Side-chain changes in a minibinder against Burkholderia HrpB1/HrpK

The surface this binder covers on HrpB1/HrpK, a type III secretion protein from Burkholderia, is mostly helical, with aliphatic and aromatic side chains interspersed with charged ones. The binder has 84 residues and lays three helices against it.

Target sequence: MMELLTELPADAPAMAQAIIEHIEANELDEAEALLARMHDVYPETREVHVFAVTIALVRGRPHEAWQIVNGLPDDRAPELKAICLKVLDDPSWHGYATAHEDSTDPYVRLAMRRLLERD

Starting binder: MSRKEKEKELAEFLFEKAKEIKEKLKKKSGKEAKRLAILALRLIIGAIALFREAGNIEEAFEELAELLAELIEEFVKEIEEEEQ

Predicted structure:
């Protein structure tokens, strides 16, 4: 997603489909290479950040995933941050989720409450 | 196609893929189940973000919220069972 840009790629679903297929098939080097190409074309796209976090988590590298989300210019993925901290078994994940459990964003609120309740 | 229409089209695509991956996840175990759980969770999060950009964050998205909740639960389950 190119949240900071006014225009989506003309074939955004096709790019996403290809990345999704690679991740599904555990072809992570290929997914990462395609994501790098997407980054070159649309460096501000939200999809680049979220796919990069996903690939890092799938590779079993949660510290790398955390570095990516923690380095974002805006905190636009608090649910991903909470997820990364939980995967790290970092004791701060619970406090972070609690701080957002009453978020005005209903999806952030739902995600944090589910993480805290484990429903 | 306007920007908002493109966002909605991509969001609907990601949502359908999240549902597809969730069904595949039910048939998998171990590292494959964990990978699919992470992927599906990414897809629903992306779909919600795009629908938000298209201007709808109300309870009319109950189906999205239900899928998000289910995929968070599957994710937590897969992370707690075994490492990849």
């Amino acid at each position: 997603m190119m949240e900071l840009l006014t225009e989506l790629p003309a074939d955004a679903p096709a790019m996403a489909q290809a990345i999704i297929e690679h991740i599904e098939a555990n072809e992570l080097d290929e997914a990462e290479a395609l994501l790098a190409r997407m980054h070159d074309v649309y460096p501000e796209t939200r999809e680049v950040h979220v796919f990069a976090v996903t690939i890092a988590l799938v590779r079993g590298r949660p510290h790398e995933a955390w570095q990516i989300v923690n380095g974002l210019p805006d905190d636009r993925a608090p649910e991903l941050k909470a997820i990364c901290l939980k995967v790290l078994d970092d004791p701060s994940w619970h406090g972070y989720a609690t701080a957002h459990e009453d978020s005005t964003d209903p999806y952030v609120r739902l995600a944090m409450r589910r993480l805290l309740e484990r429903d | 196609m306007s920007r908002k229409e493109k966002e909605k089209e991509l969001a609907e695509f990601l949502f359908e893929k999240a549902k597809e991956i969730k069904e595949k996840l039910k048939k998998k175990s171990g590292k494959e189940a964990k990978r699919l759980a992470i992927l599906a969770l990414r897809l629903i999060i992306g779909a919600i973000a795009l629908f938000r950009e298209a201007g709808n964050i109300e309870e009319a998205f109950e189906e999205l919220a239900e899928l998000l909740a289910e995929l968070i639960e599957e994710f937590v389950k897969e992370i707690e069972e075994e490492e990849q």

The structures are computed rather than measured, so read every effect on binding as a prediction. Each candidate is compared with the baseline, the best design up to that point. Target residues are always identified as such, and all others belong to the binder.

1. L39V with E73K is expected to hurt badly. In the baseline, L39 on helix 2 rests against target I23 and E24, while E73 on helix 3 only grazes target R118. The candidate has no reliable docked arrangement, and the blame cannot be divided between the two substitutions. The starting design remains the baseline.

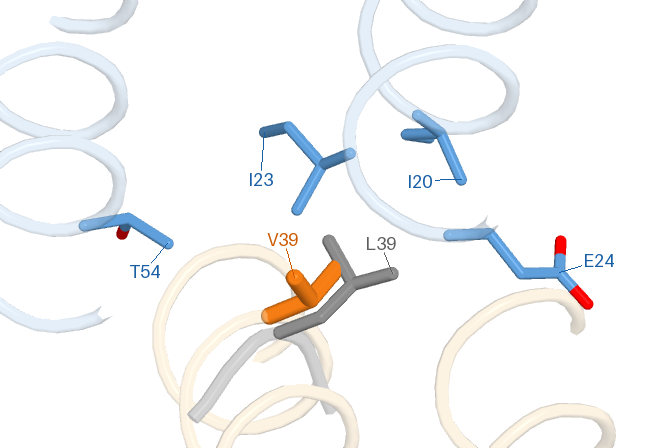
L39V overlaid on the baseline pose, with the old side chain gray, the new one orange, and target I20, I23, E24 and T54 blue. Dashes in these pictures mark polar contacts in a single prediction; a bond that most other predictions lack is treated as absent in the text.

2. E80Y is expected to hurt. E80, late in helix 3, brushes target K86 and R118, whereas tyrosine finds no lasting partner. Glutamate may suit these positive neighbours better even without close contact. K17 picks up packing against target Q17, but the candidate is dropped.

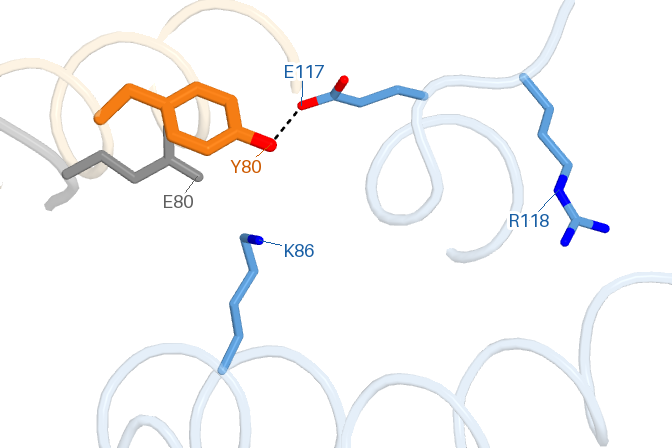
E80Y with target K86, E117 and R118.

3. Combining I48L and E80Q is expected to hurt severely. I48 on helix 2 normally lies against target Y107, and E80 sits at the fringe near target K86 and R118. Although one substitution merely moves a branch and the other removes a charge, the binder can no longer be placed with confidence. Either could be responsible.

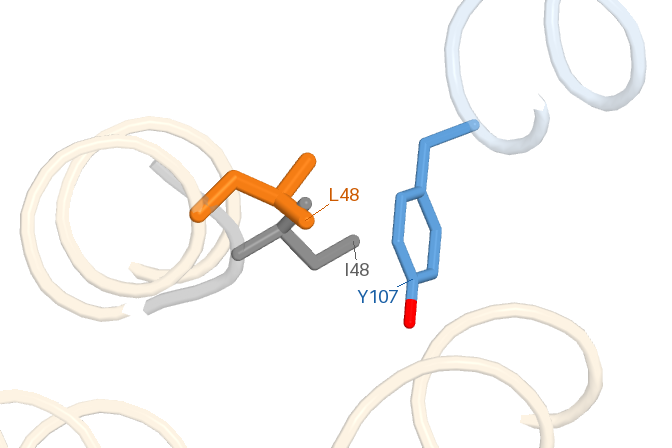
I48L superimposed on the baseline pose, beside target Y107.

4. L39G alone is expected to hurt a great deal. Glycine removes the side chain that meets target I23 and E24, and no convincing complex emerges. Lost packing and a more flexible helix 2 are both plausible causes.

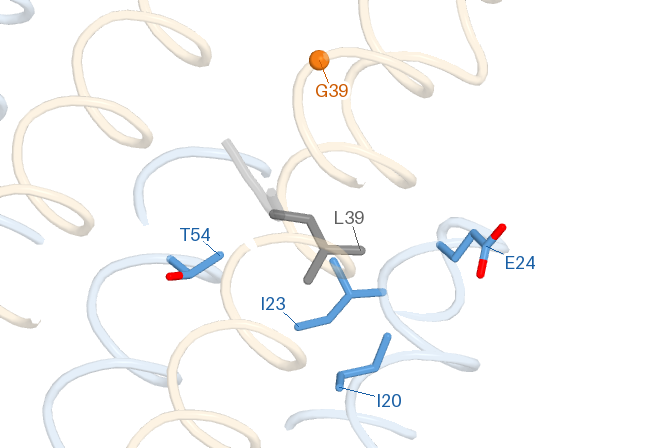
L39G laid onto the baseline pose, with target I20, I23, E24 and T54.

5. At the same position, L39F is expected to hurt badly too. Phenylalanine is still hydrophobic, yet leucine's contacts with target I23 and E24 give way to an uncertain placement. Taken with glycine, this suggests that the site needs a particular size and shape.

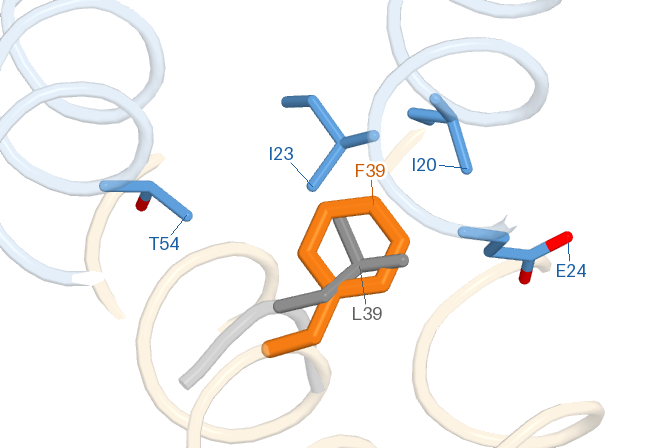
L39F among target I20, I23, E24 and T54.

6. E58Y is expected to hurt sharply. E58 lies in the loop between helices 2 and 3 and has no persistent contact with the target, but the tyrosine version loses its well-defined docking. The contacts do not explain this result.

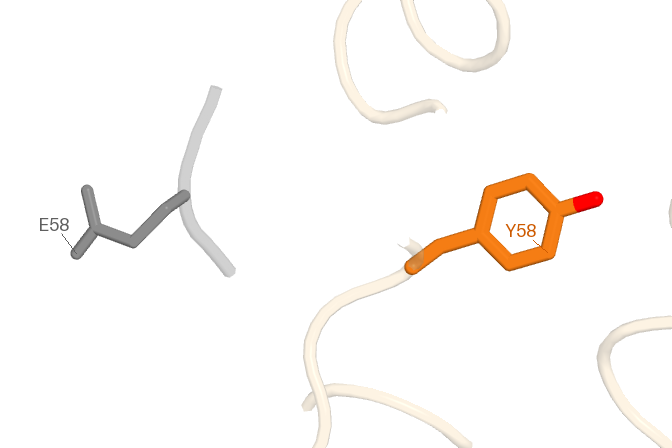
E58Y overlaid on the baseline pose, with no target residue near enough to draw.

7. I48T is expected to hurt greatly. Like isoleucine, threonine sits against target Y107, and it even adds a hydrogen bond to that residue. Elsewhere, L41 loses its packing against target I83. The likely lesson is that a new hydrogen bond need not repay the loss of hydrophobic bulk beside an aromatic ring.

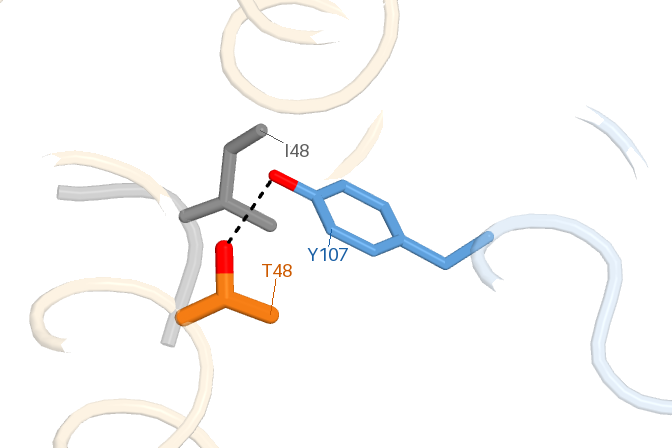
I48T next to target Y107.

8. I79K, toward the end of helix 3, is expected to hurt heavily. I79 makes only glancing contact with target V87, yet lysine leaves the binder without a dependable position. A positive charge may be unwelcome beside that valine and target K86.

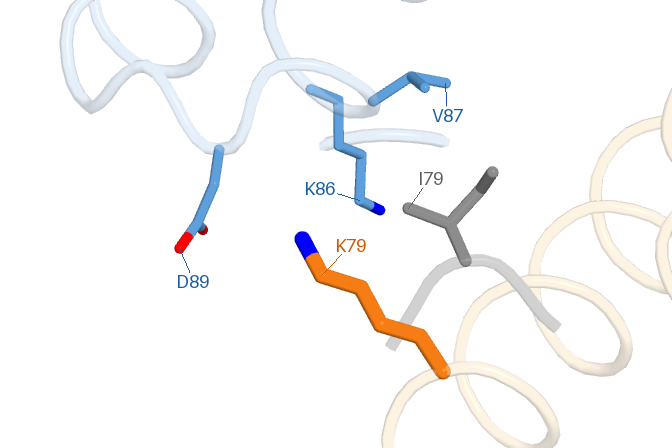
I79K with target K86, V87 and D89.

9. K24Q is expected to make little difference. K24 on helix 1 packs and forms a salt bridge with target E24, which glutamine hardly reaches. The bridge seems to contribute little, as is common when water competes for the charges. The baseline keeps K24.

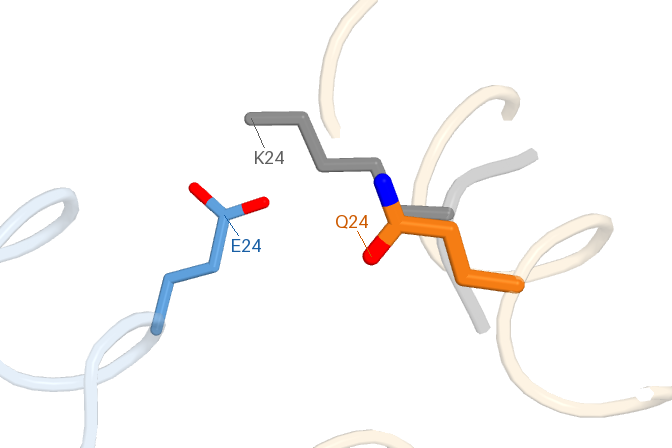
K24Q facing target E24.

10. V76P is expected to hurt severely. V76 leans on target K86 from within helix 3, and with proline no trustworthy complex forms. Proline lacks the backbone NH needed for helical hydrogen bonding, so it probably distorts this stretch.

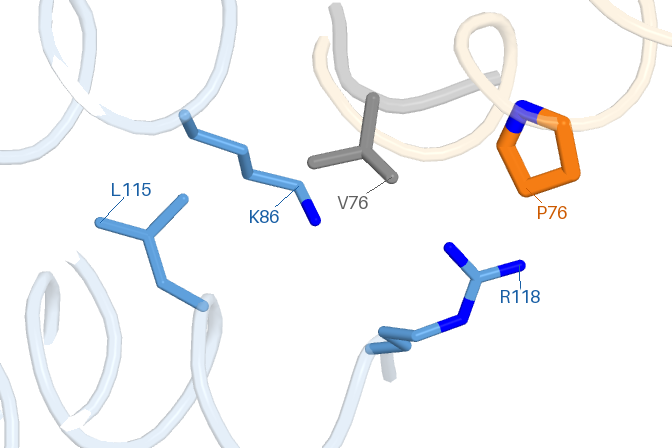
V76P superimposed on the baseline pose, with target K86, L115 and R118.

11. Together, L39Q and F61H are expected to hurt a lot. The original residues offer nonpolar surface, L39 to target I23 and E24, and F61 on helix 3 to target Y107. Both become more polar, which may be why the docking turns unreliable, though their separate effects are unknown.

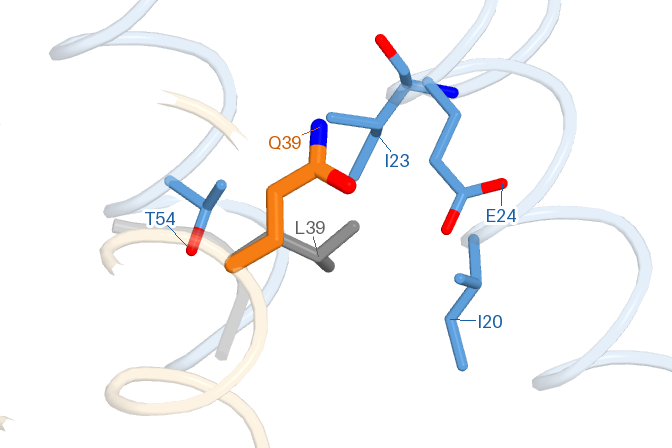
L39Q with target I20, I23, E24 and T54.

12. E83K is expected to help. Glutamate here, near the C-terminus, has no steady partner, while lysine forms a salt bridge with target D89. Reversing the charge appears to give the end of helix 3 an anchor, and the candidate comes out ahead even though F13 loses contact with target P13. E83K is carried into the new baseline.

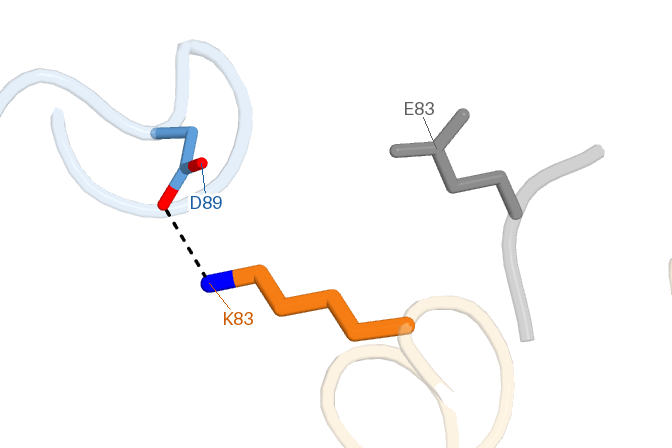
E83K and target D89, with the previous binder laid onto the new pose.

13. On that baseline, V76Y is expected to hurt badly. Tyrosine keeps valine's contact with target K86 and also reaches target R118. Other contacts shift as well: F13 gains target P13 and A16, and I38 gains target T54. However, L39 loses target E24, and R42 loses both a salt bridge to target E47 and packing against target F51. The larger ring may change how the whole binder sits, and V76 stays.

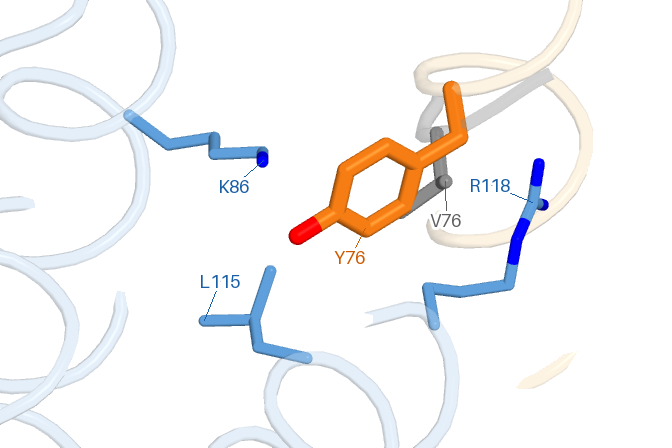
V76Y with target K86, L115 and R118.

14. Pairing I38F with I79L is expected to help. On helix 2, I38 lies against target L57 and V58, while F38 makes no consistent contact. At position 79, a faint touch on target V87 becomes packing against target K86. In addition, K6 gains target E44 and F13 gains target P13 and A16, while R35 loses target N26 and V58, and L36 loses target E24. This mixed exchange does not clearly explain the gain, and neither substitution is tested alone. Both join the baseline.

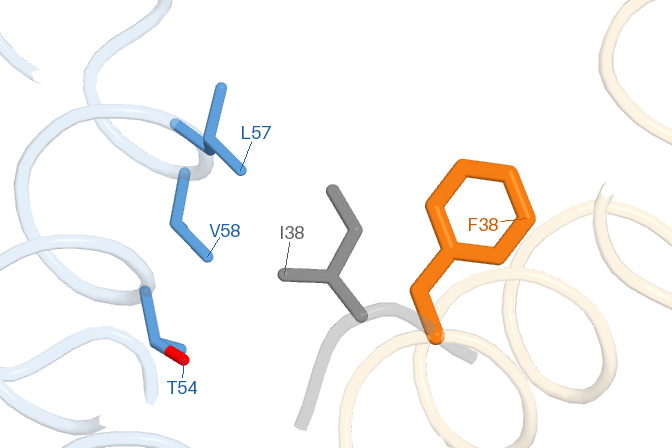
I38F with target T54, L57 and V58.

15. R42M is expected to help greatly. In the middle of helix 2, R42 hydrogen-bonds to target T54 and lies against target T54 and L57. Methionine gives up that bond and settles among target V50, V53, T54, L80 and I83. This largely nonpolar pocket probably prefers a flexible, uncharged side chain to a guanidinium group that is costly to strip of water. Meanwhile I21 gains target E24 and R35 gains target I23 and N26, although V76 loses target L115 and E117. R42M is carried forward.

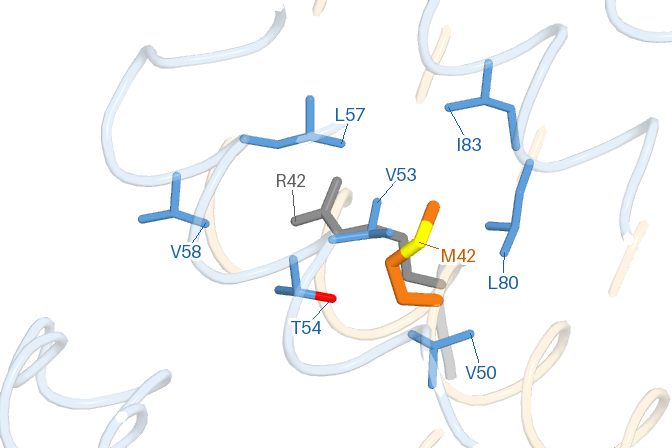
R42M among target V50, V53, T54, L57, V58, L80 and I83.

16. F13D with I48N is expected to hurt severely. F13 on helix 1 covers target P13, A16 and Q17, whereas aspartate only skims target P13. N48 still meets target Y107, but with a polar side chain. Also lost are K6 against target E44, R35 against target I23, and the hydrogen bond from K17 to target Q17. New contacts from L39, L68 and E73 to target E24, A111 and R118, respectively, do not compensate. Reduced hydrophobic packing at either site could be the cause, and neither substitution is kept.

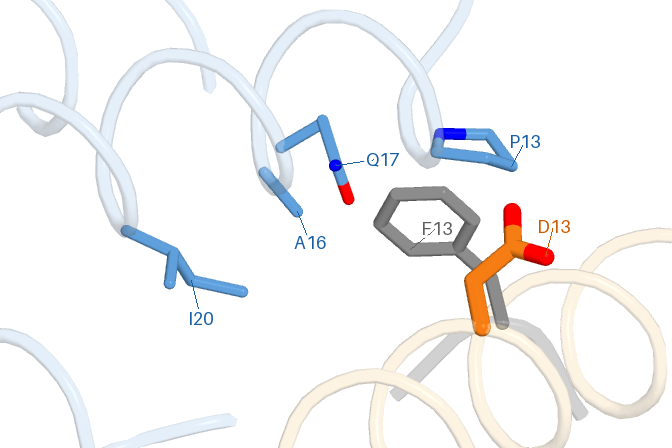
F13D with target P13, A16, Q17 and I20.

The best design overall is candidate 15, which carries I38F, R42M, I79L and E83K. It has a confidently modelled interface and is predicted to bind far better than the start.

Final binder: MSRKEKEKELAEFLFEKAKEIKEKLKKKSGKEAKRLAFLALMLIIGAIALFREAGNIEEAFEELAELLAELIEEFVKELEEEKQ

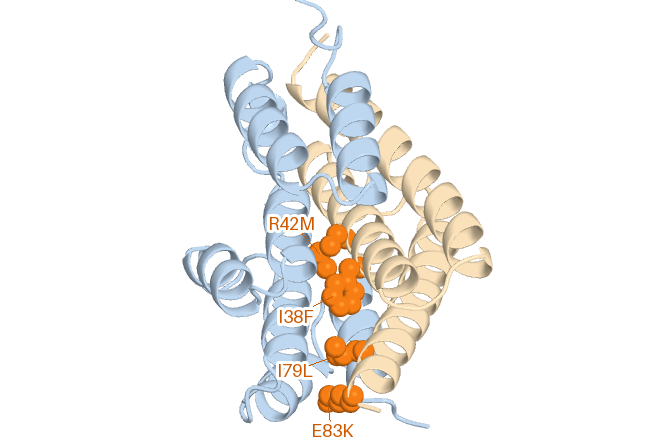
The whole final complex, with the target pale blue, the binder pale orange, and side chains that differ from the start as orange spheres.

For this target, the predictions favor a hydrophobic face on helix 2. The clearest preferences are methionine at 42 for the pocket around target V50, V53, L80 and I83, leucine at 39 beside target I23, and isoleucine at 48 against target Y107. In the final model, F61, L64 and L68 also surround that tyrosine, F13 covers target P13 and A16, and I72 and F75 meet target L115, though none of these binder positions is tested alone.

Toward the end of helix 3, the predictions favor a compact valine at 76, an aliphatic residue at 79, and lysine at 83 opposite target D89. Salt bridges need judging individually, since the one from K24 appears dispensable. F38 and L79 are supported as an improvement only together.

The models argue against glycine or phenylalanine at 39, threonine at 48, proline or tyrosine at 76, and lysine at 79. They also disfavor tyrosine in place of E58 or E80, so a position with little target contact is not necessarily free to change.